Mutations in a nanobody designed against a bacterial deaminase-reductase domain protein

The target is a bacterial bifunctional deaminase-reductase C-terminal domain-containing protein.

Target sequence: MRKLTYYVASTIDGFIATEEGSVDFFPVGGDHGPAITAQYPETLPTKVRESMGITKRNASFDTVVMGRKTHDFGVRTGTSSPYAHLRQFVVSTTLPEAPDPDLELIADDPLGRVRELKREKGLGIWLCGGGELAQVLLPEIDQIFLKLYPIVLGRGRPLFGSGPRLPEPAKFRVITSRVFEDGVAFVKYSRIK

Starting nanobody, numbered sequentially along the chain: QVQLQESGGGLVQAGGSLRLSCAASGSIRSIYLIDWDRQAPGKQRELVATIDIDGSTRYADSVKGRFTISRDNAKNTVYLQMNSLKPEDTAVYYCNAIKLYIEGFIEEYWGQGTQVTVSS

Modelled complex:
Amino acid sequence: MRKLTYYVASTIDGFIATEEGSVDFFPVGGDHGPAITAQYPETLPTKVRESMGITKRNASFDTVVMGRKTHDFGVRTGTSSPYAHLRQFVVSTTLPEAPDPDLELIADDPLGRVRELKREKGLGIWLCGGGELAQVLLPEIDQIFLKLYPIVLGRGRPLFGSGPRLPEPAKFRVITSRVFEDGVAFVKYSRIK
Amino acid sequence: QVQLQESGGGLVQAGGSLRLSCAASGSIRSIYLIDWDRQAPGKQRELVATIDIDGSTRYADSVKGRFTISRDNAKNTVYLQMNSLKPEDTAVYYCNAIKLYIEGFIEEYWGQGTQVTVSS
């Protein structure tokens, strides 16, 4: 079965963005970037890969799933197809069709659609965000790859949205962890069933 | 928002040198990649040189050993030193800055271009 991985950056206090959706407070650069890129080159945007001359095959992910708000942020900043080297899905109940020829629309039942994807042959499925989609997909999340930044934001968009309390806590064990010189901790979690 | 302006183009004899400058209206300290592209009449735009936020560089095969890209974050300027120029280097040269956001979004900024003409 293909794994669904929520691979995401977060503040110490559990936010992925400001309330307005800005991510500008996350610093660019640092020693964690090259190290993680060497392991997961497919998570760099296609344009960046092209400029850097990266031709390495996808190693861990061949598919990315993003929520409507996450995709809308990309469109506002200049790209509707950030990961053309991957199969790209956008989840939205309000879009009438996929917003770009490179994208596929999940118009309803994102859990059911992800279960179908997990039964196909391929590499892992990267859940890019956001937090509300991560909450909806939580029953199917196998792994969390967390870039924990040494930042407290105070208020923002939570890592797993603002939905109702879970009936039972979802439990995870640490697979690996590393703290980089720039202060970012990269922690990989696996679901405990 | 960053605005880019190229300068330093002109007419030069084959074998000569030019230094292009790309001046930014704001800080380039946090810009992830800065590229020099060129477009000759009737041809596709091509990537010539890249410098990343860490100062690492990459060059097209056609210009390796002749061209050098550099950045001066204090002056918010990127340079392209072009040596041993050939008539084939004749093109409009564009500066392209790429801002990378944490979740893989980018913003691109383009200059207006500067003409380089290499006569035989």

All structures and outcomes here come from computational prediction, and none is measured in an assay.

The first design carries R58->E, F105->Q and E107->T, and is a predicted loss against the starting baseline. The glutamine hydrogen-bonds to the backbone of target T70, but offers less nonpolar surface than the ring that lay against target T70, F73 and G74. Binder position 58 also loses target G53, so either change could contribute.

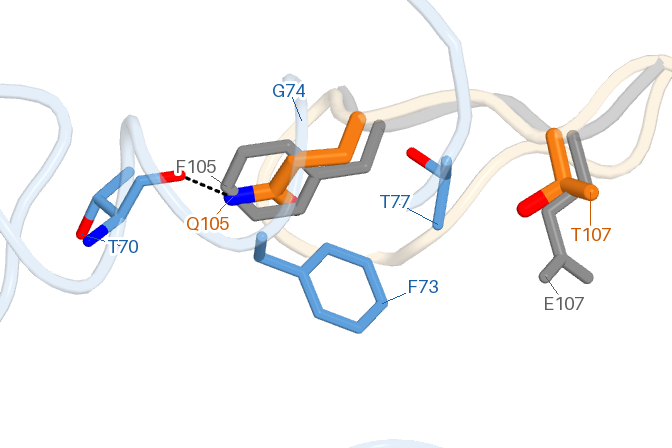
F105->Q and E107->T beside target T70, F73, G74 and T77, with old side chains gray, new ones orange and target residues blue. Dashes in these pictures mark polar contacts in a single prediction; a bond that most other predictions lack is treated as absent in the text.

Combining Y32->L, L33->H and Y101->H gives a large predicted loss. The original binder residues 32 and 33 cover target V48, while Y101 meets target V23, F73 and T77. Histidine may be too polar for these surfaces, but the mutant cannot be placed reliably, so its contacts are unknown.

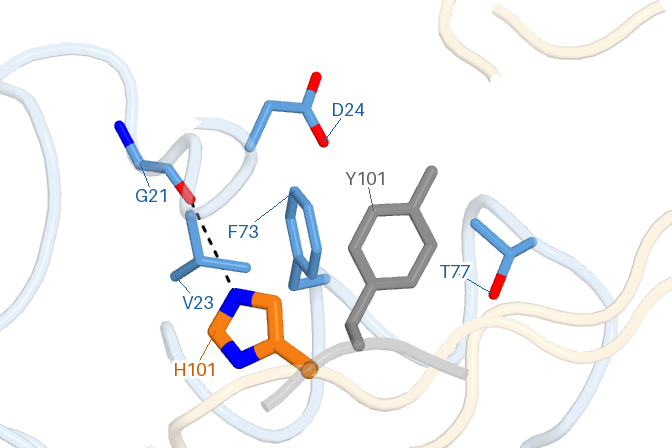
Y101->H with target V23, D24, F73 and T77.

I102->P with I106->M is predicted to be helpful. Proline keeps the nonpolar contacts with target A9, F26 and Y149, gives up V23, and adds a backbone hydrogen bond to target K147. Methionine stays against target P45 and K47 while its backbone bonds to target T77, and binder Y101 gains a hydrogen bond to target D24. These bonds suggest a better seated CDR3 loop. This design becomes the baseline.

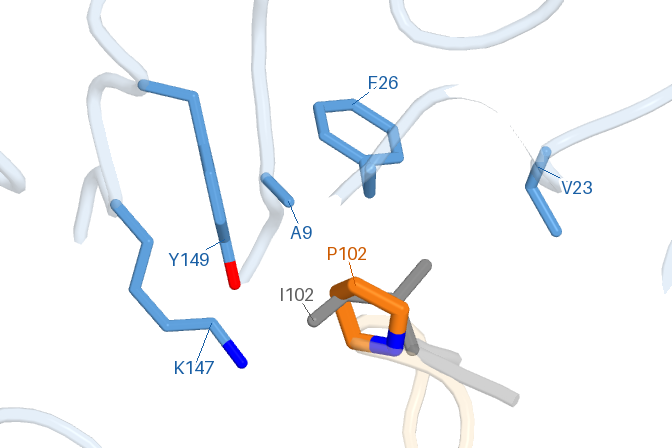
I102->P among target A9, V23, F26, K147 and Y149.

The pair L33->F and I98->P is predicted to be very harmful. The phenylalanine in CDR1 adds contact with target S51, but neighboring binder Y32 loses target V48 and M52. Proline leaves target K47 and only grazes V48. Crowding in CDR1 or a distorted CDR3 backbone could be responsible.

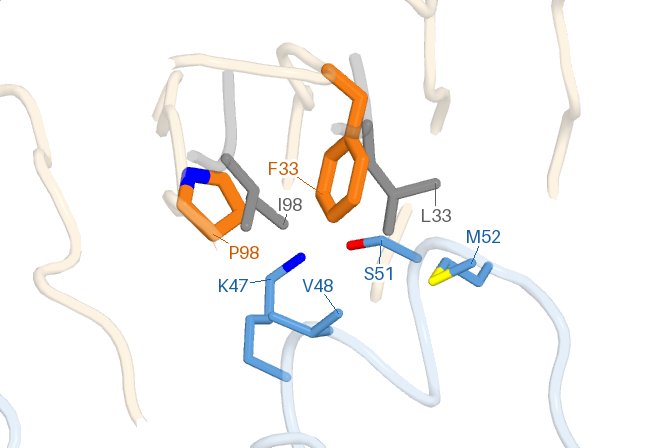
L33->F and I98->P near target K47, V48, S51 and M52.

Y101->N, P102->A and E107->K together bring a predicted loss. Asparagine lacks the tyrosine's contact with target F73 and its hydrogen bond to target D24, and alanine no longer reaches target A9 or Y149. Binder K99 also loses its salt bridge to target D24. The smaller side chains probably underfill this region.

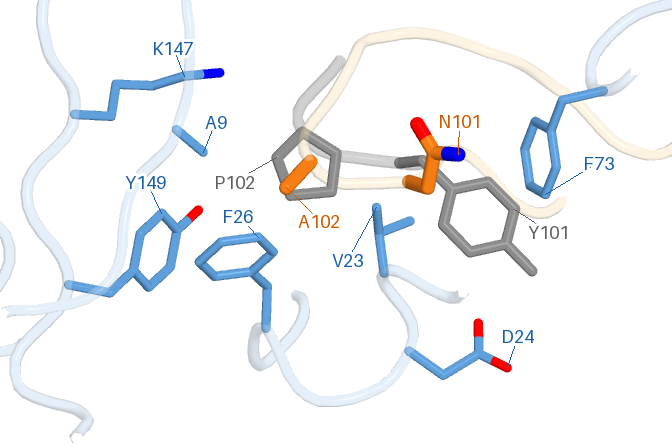
Y101->N and P102->A with target A9, V23, D24, F26, F73 and Y149.

With L33->E, R58->L and L100->I, the predicted loss is large. In the baseline, binder L33 rests against target V48 and M52, R58 hydrogen-bonds to the backbone of target S51, and L100 meets target P45. No dependable arrangement emerges for the mutant, though a carboxylate facing a nonpolar patch is a plausible liability.

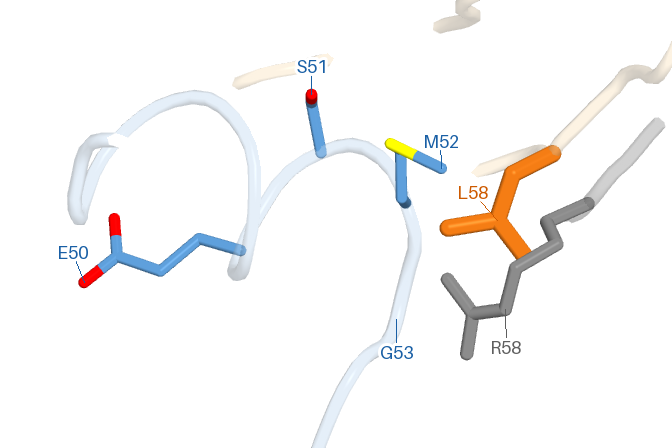
R58->L beside target E50, S51, M52 and G53.

Y32->F with I98->W is predicted to be harmful. Both new rings reach further, phenylalanine to target L44 and tryptophan to target P45 and V48. However, the binder shifts, its L100 leaves target P45, and its Y101 loses the bond to target D24. The bulky tryptophan may win its contacts at its neighbors' expense.

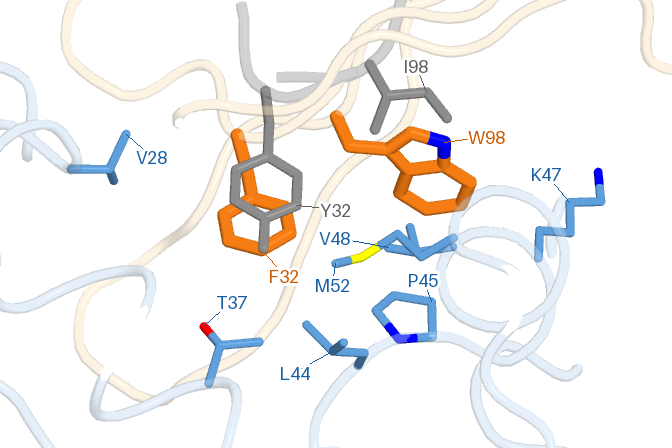
Y32->F and I98->W with target L44, P45, K47, V48 and M52.

The mutations R58->K and P102->L are predicted to be harmless, with no clear gain, so the baseline stays. Leucine keeps proline's contacts and adds target V23, while lysine retains target M52 but loses the bond to S51. The salt bridge from binder K99 to target D24 also goes, and these changes may cancel out.

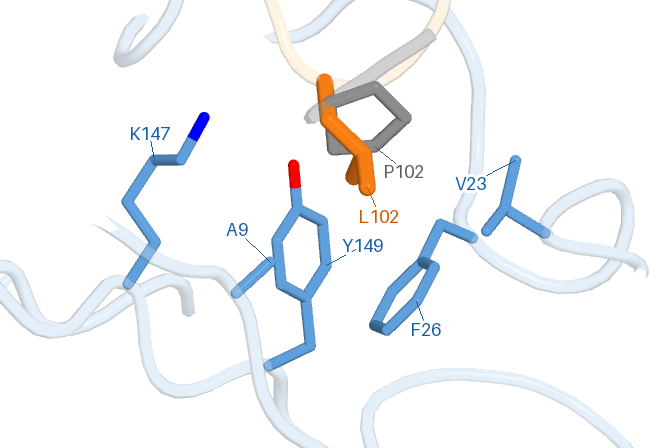
P102->L among target A9, V23, F26, K147 and Y149.

D54->Q with F105->W is predicted to be neutral and is not kept. Binder position 54 only skims target P34 in either form. Tryptophan gives up target C128 and spreads onto M66, H71, P82 and Y83, which suggests that wider coverage here is not enough to improve the design.

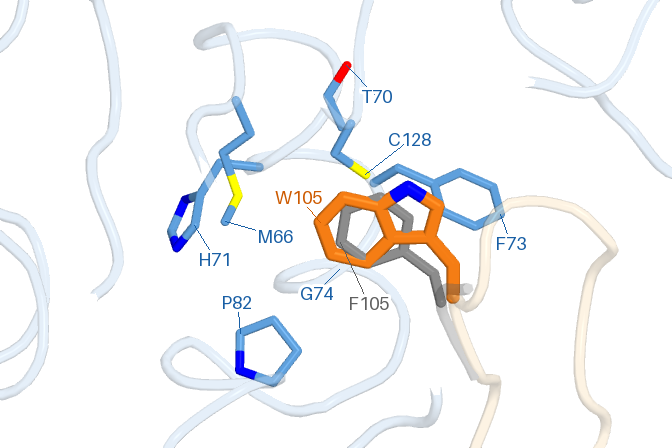
F105->W with target M66, T70, H71, F73, G74, P82 and C128.

Introducing D35->H and I98->M produces a predicted loss. Binder D35 forms a salt bridge with target K47 and a hydrogen bond with target S51, and histidine makes neither. Methionine keeps target K47 and adds V48, so the missing polar interactions seem the likelier cause, although the mutations are not tested apart.

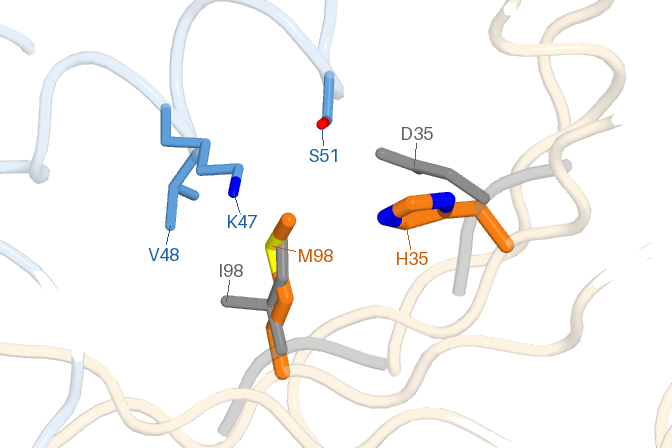
D35->H and I98->M beside target K47, V48 and S51.

F105->L with E108->Q yields a predicted gain and becomes the baseline. Leucine keeps target F73 but loses T70, G74 and C128, and glutamine gives up a salt bridge to target K47. Although binder E107 now reaches target F73, the contacts do not readily explain the improvement.

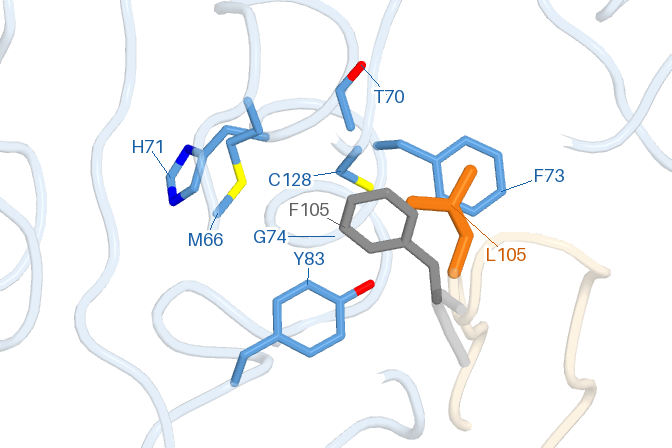
F105->L with target T70, F73, G74 and C128.

L33->S and T50->G are together predicted to be very harmful. Both original side chains lie against target S51, and shortening them presumably removes support for binding along that helix. The mutant's placement is too uncertain to confirm this.

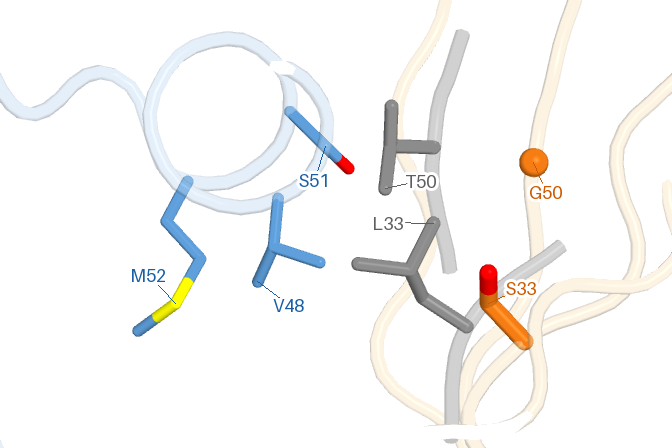
L33->S and T50->G near target V48, S51 and M52.

For D35->P with E107->D, the result is a large predicted loss. Proline abolishes the bonds to target K47 and S51, and binder I98 also loses target K47. Aspartate 107 trades contact with target F73 for a salt bridge to target R76, apparently too little compensation. This again points to binder D35, though proline may also disturb the backbone.

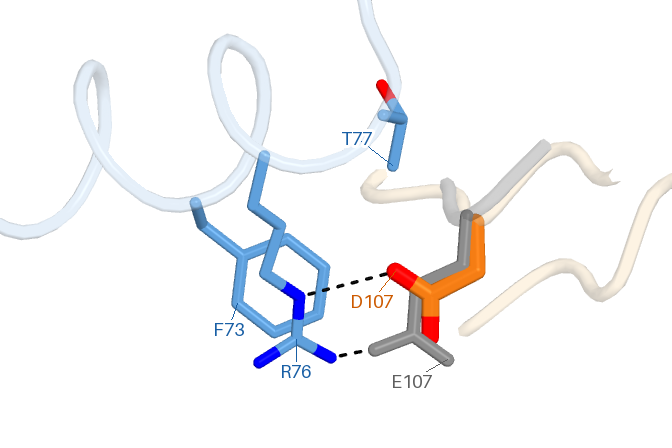
E107->D beside target F73, R76 and T77.

The design with G104->L and L105->P shows a predicted gain. Leucine 104 reaches target V23, where glycine offered a backbone hydrogen bond to target Y83. Position 105 moves from target F73 to T70, P82 and Y83. Added nonpolar contact and a stiffer loop may outweigh the lost hydrogen bonds, including that of binder P102 to target K147. Both mutations enter the baseline.

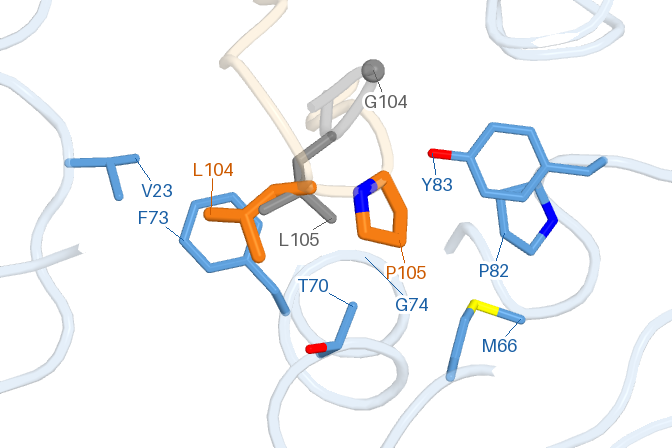
G104->L and L105->P with target V23, T70, F73, P82 and Y83.

L104->E with P105->L leaves the prediction essentially unchanged and is not carried forward. Glutamate exchanges target V23 for Y7, T43 and W126, with a salt bridge to target K147 and a backbone bond to Y83, while leucine returns to target F73. The loop seems to have an alternative, more polar fit of similar quality.

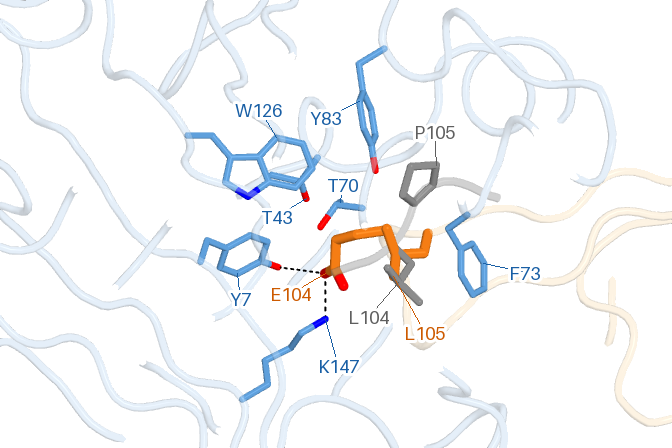
L104->E and P105->L, with the old binder laid onto the new pose, near target Y7, T43, F73, Y83, W126 and K147.

Y32->F, D52->L and E103->S are jointly predicted to be helpful, and all are kept. Phenylalanine settles against target V48 and M52, which tyrosine only brushed, and leucine meets target M52 where aspartate had no stable partner. Serine replaces a loosely engaged glutamate, touching target V8 and hydrogen-bonding to the backbone of target A9, while binder P102 regains its bond to target K147. Each change looks chemically suitable, but their contributions cannot be separated.

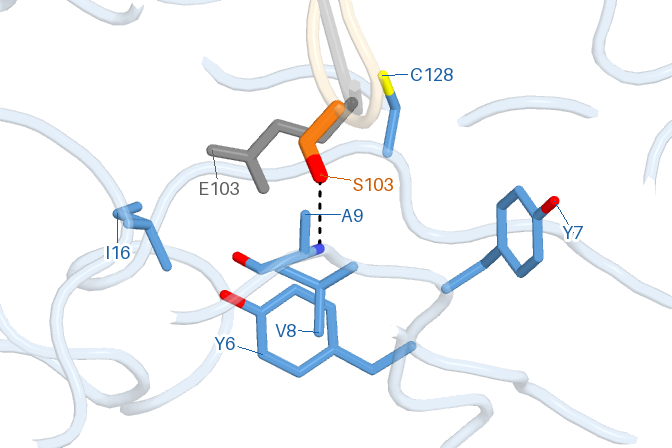
E103->S with target Y7, V8, A9 and C128.

This last design is the best overall, with a confidently modelled interface and a large predicted gain over the start. Its net mutations are Y32->F, D52->L, I102->P, E103->S, G104->L, F105->P, I106->M and E108->Q.

Final sequence: QVQLQESGGGLVQAGGSLRLSCAASGSIRSIFLIDWDRQAPGKQRELVATILIDGSTRYADSVKGRFTISRDNAKNTVYLQMNSLKPEDTAVYYCNAIKLYPSLPMEQYWGQGTQVTVSS

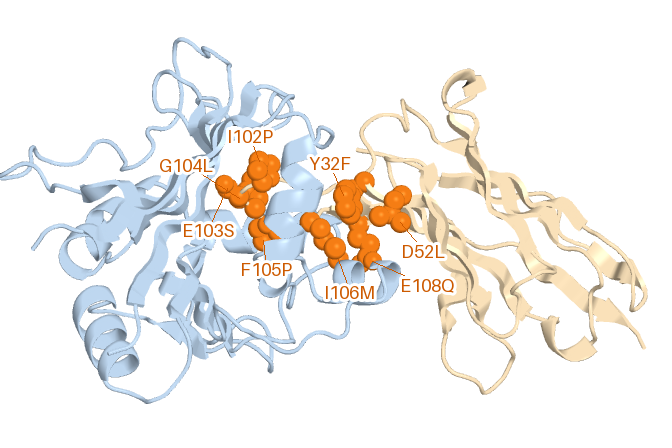
The final complex, with the target pale blue, the binder pale orange and side chains that differ from the start as orange spheres.

The predictions favor a binder that covers target V48, S51 and M52 with nonpolar side chains, here F32, L33 and L52, supported by T50. Beside them, they favor aspartate at binder position 35 to engage target K47 and S51, and medium-sized nonpolar residues, I98, L100 and M106, around target P45 and K47. Further along CDR3, the preferred arrangement has aromatic Y101 against target V23 and F73, proline or leucine at 102 against target A9, F26 and Y149, and a small polar residue at 103 bonding to the target backbone. Binder positions 104 and 105 do about equally well as leucine and proline or as glutamate and leucine.

The predictions disfavor designs with a polar, charged or aromatic residue at binder position 33, a replacement for D35, a smaller polar residue at 101, or proline, tryptophan or methionine at 98, although each of these appears only alongside other mutations. Extra bulk or an extra salt bridge does not reliably bring a predicted gain, particularly when neighboring contacts are lost.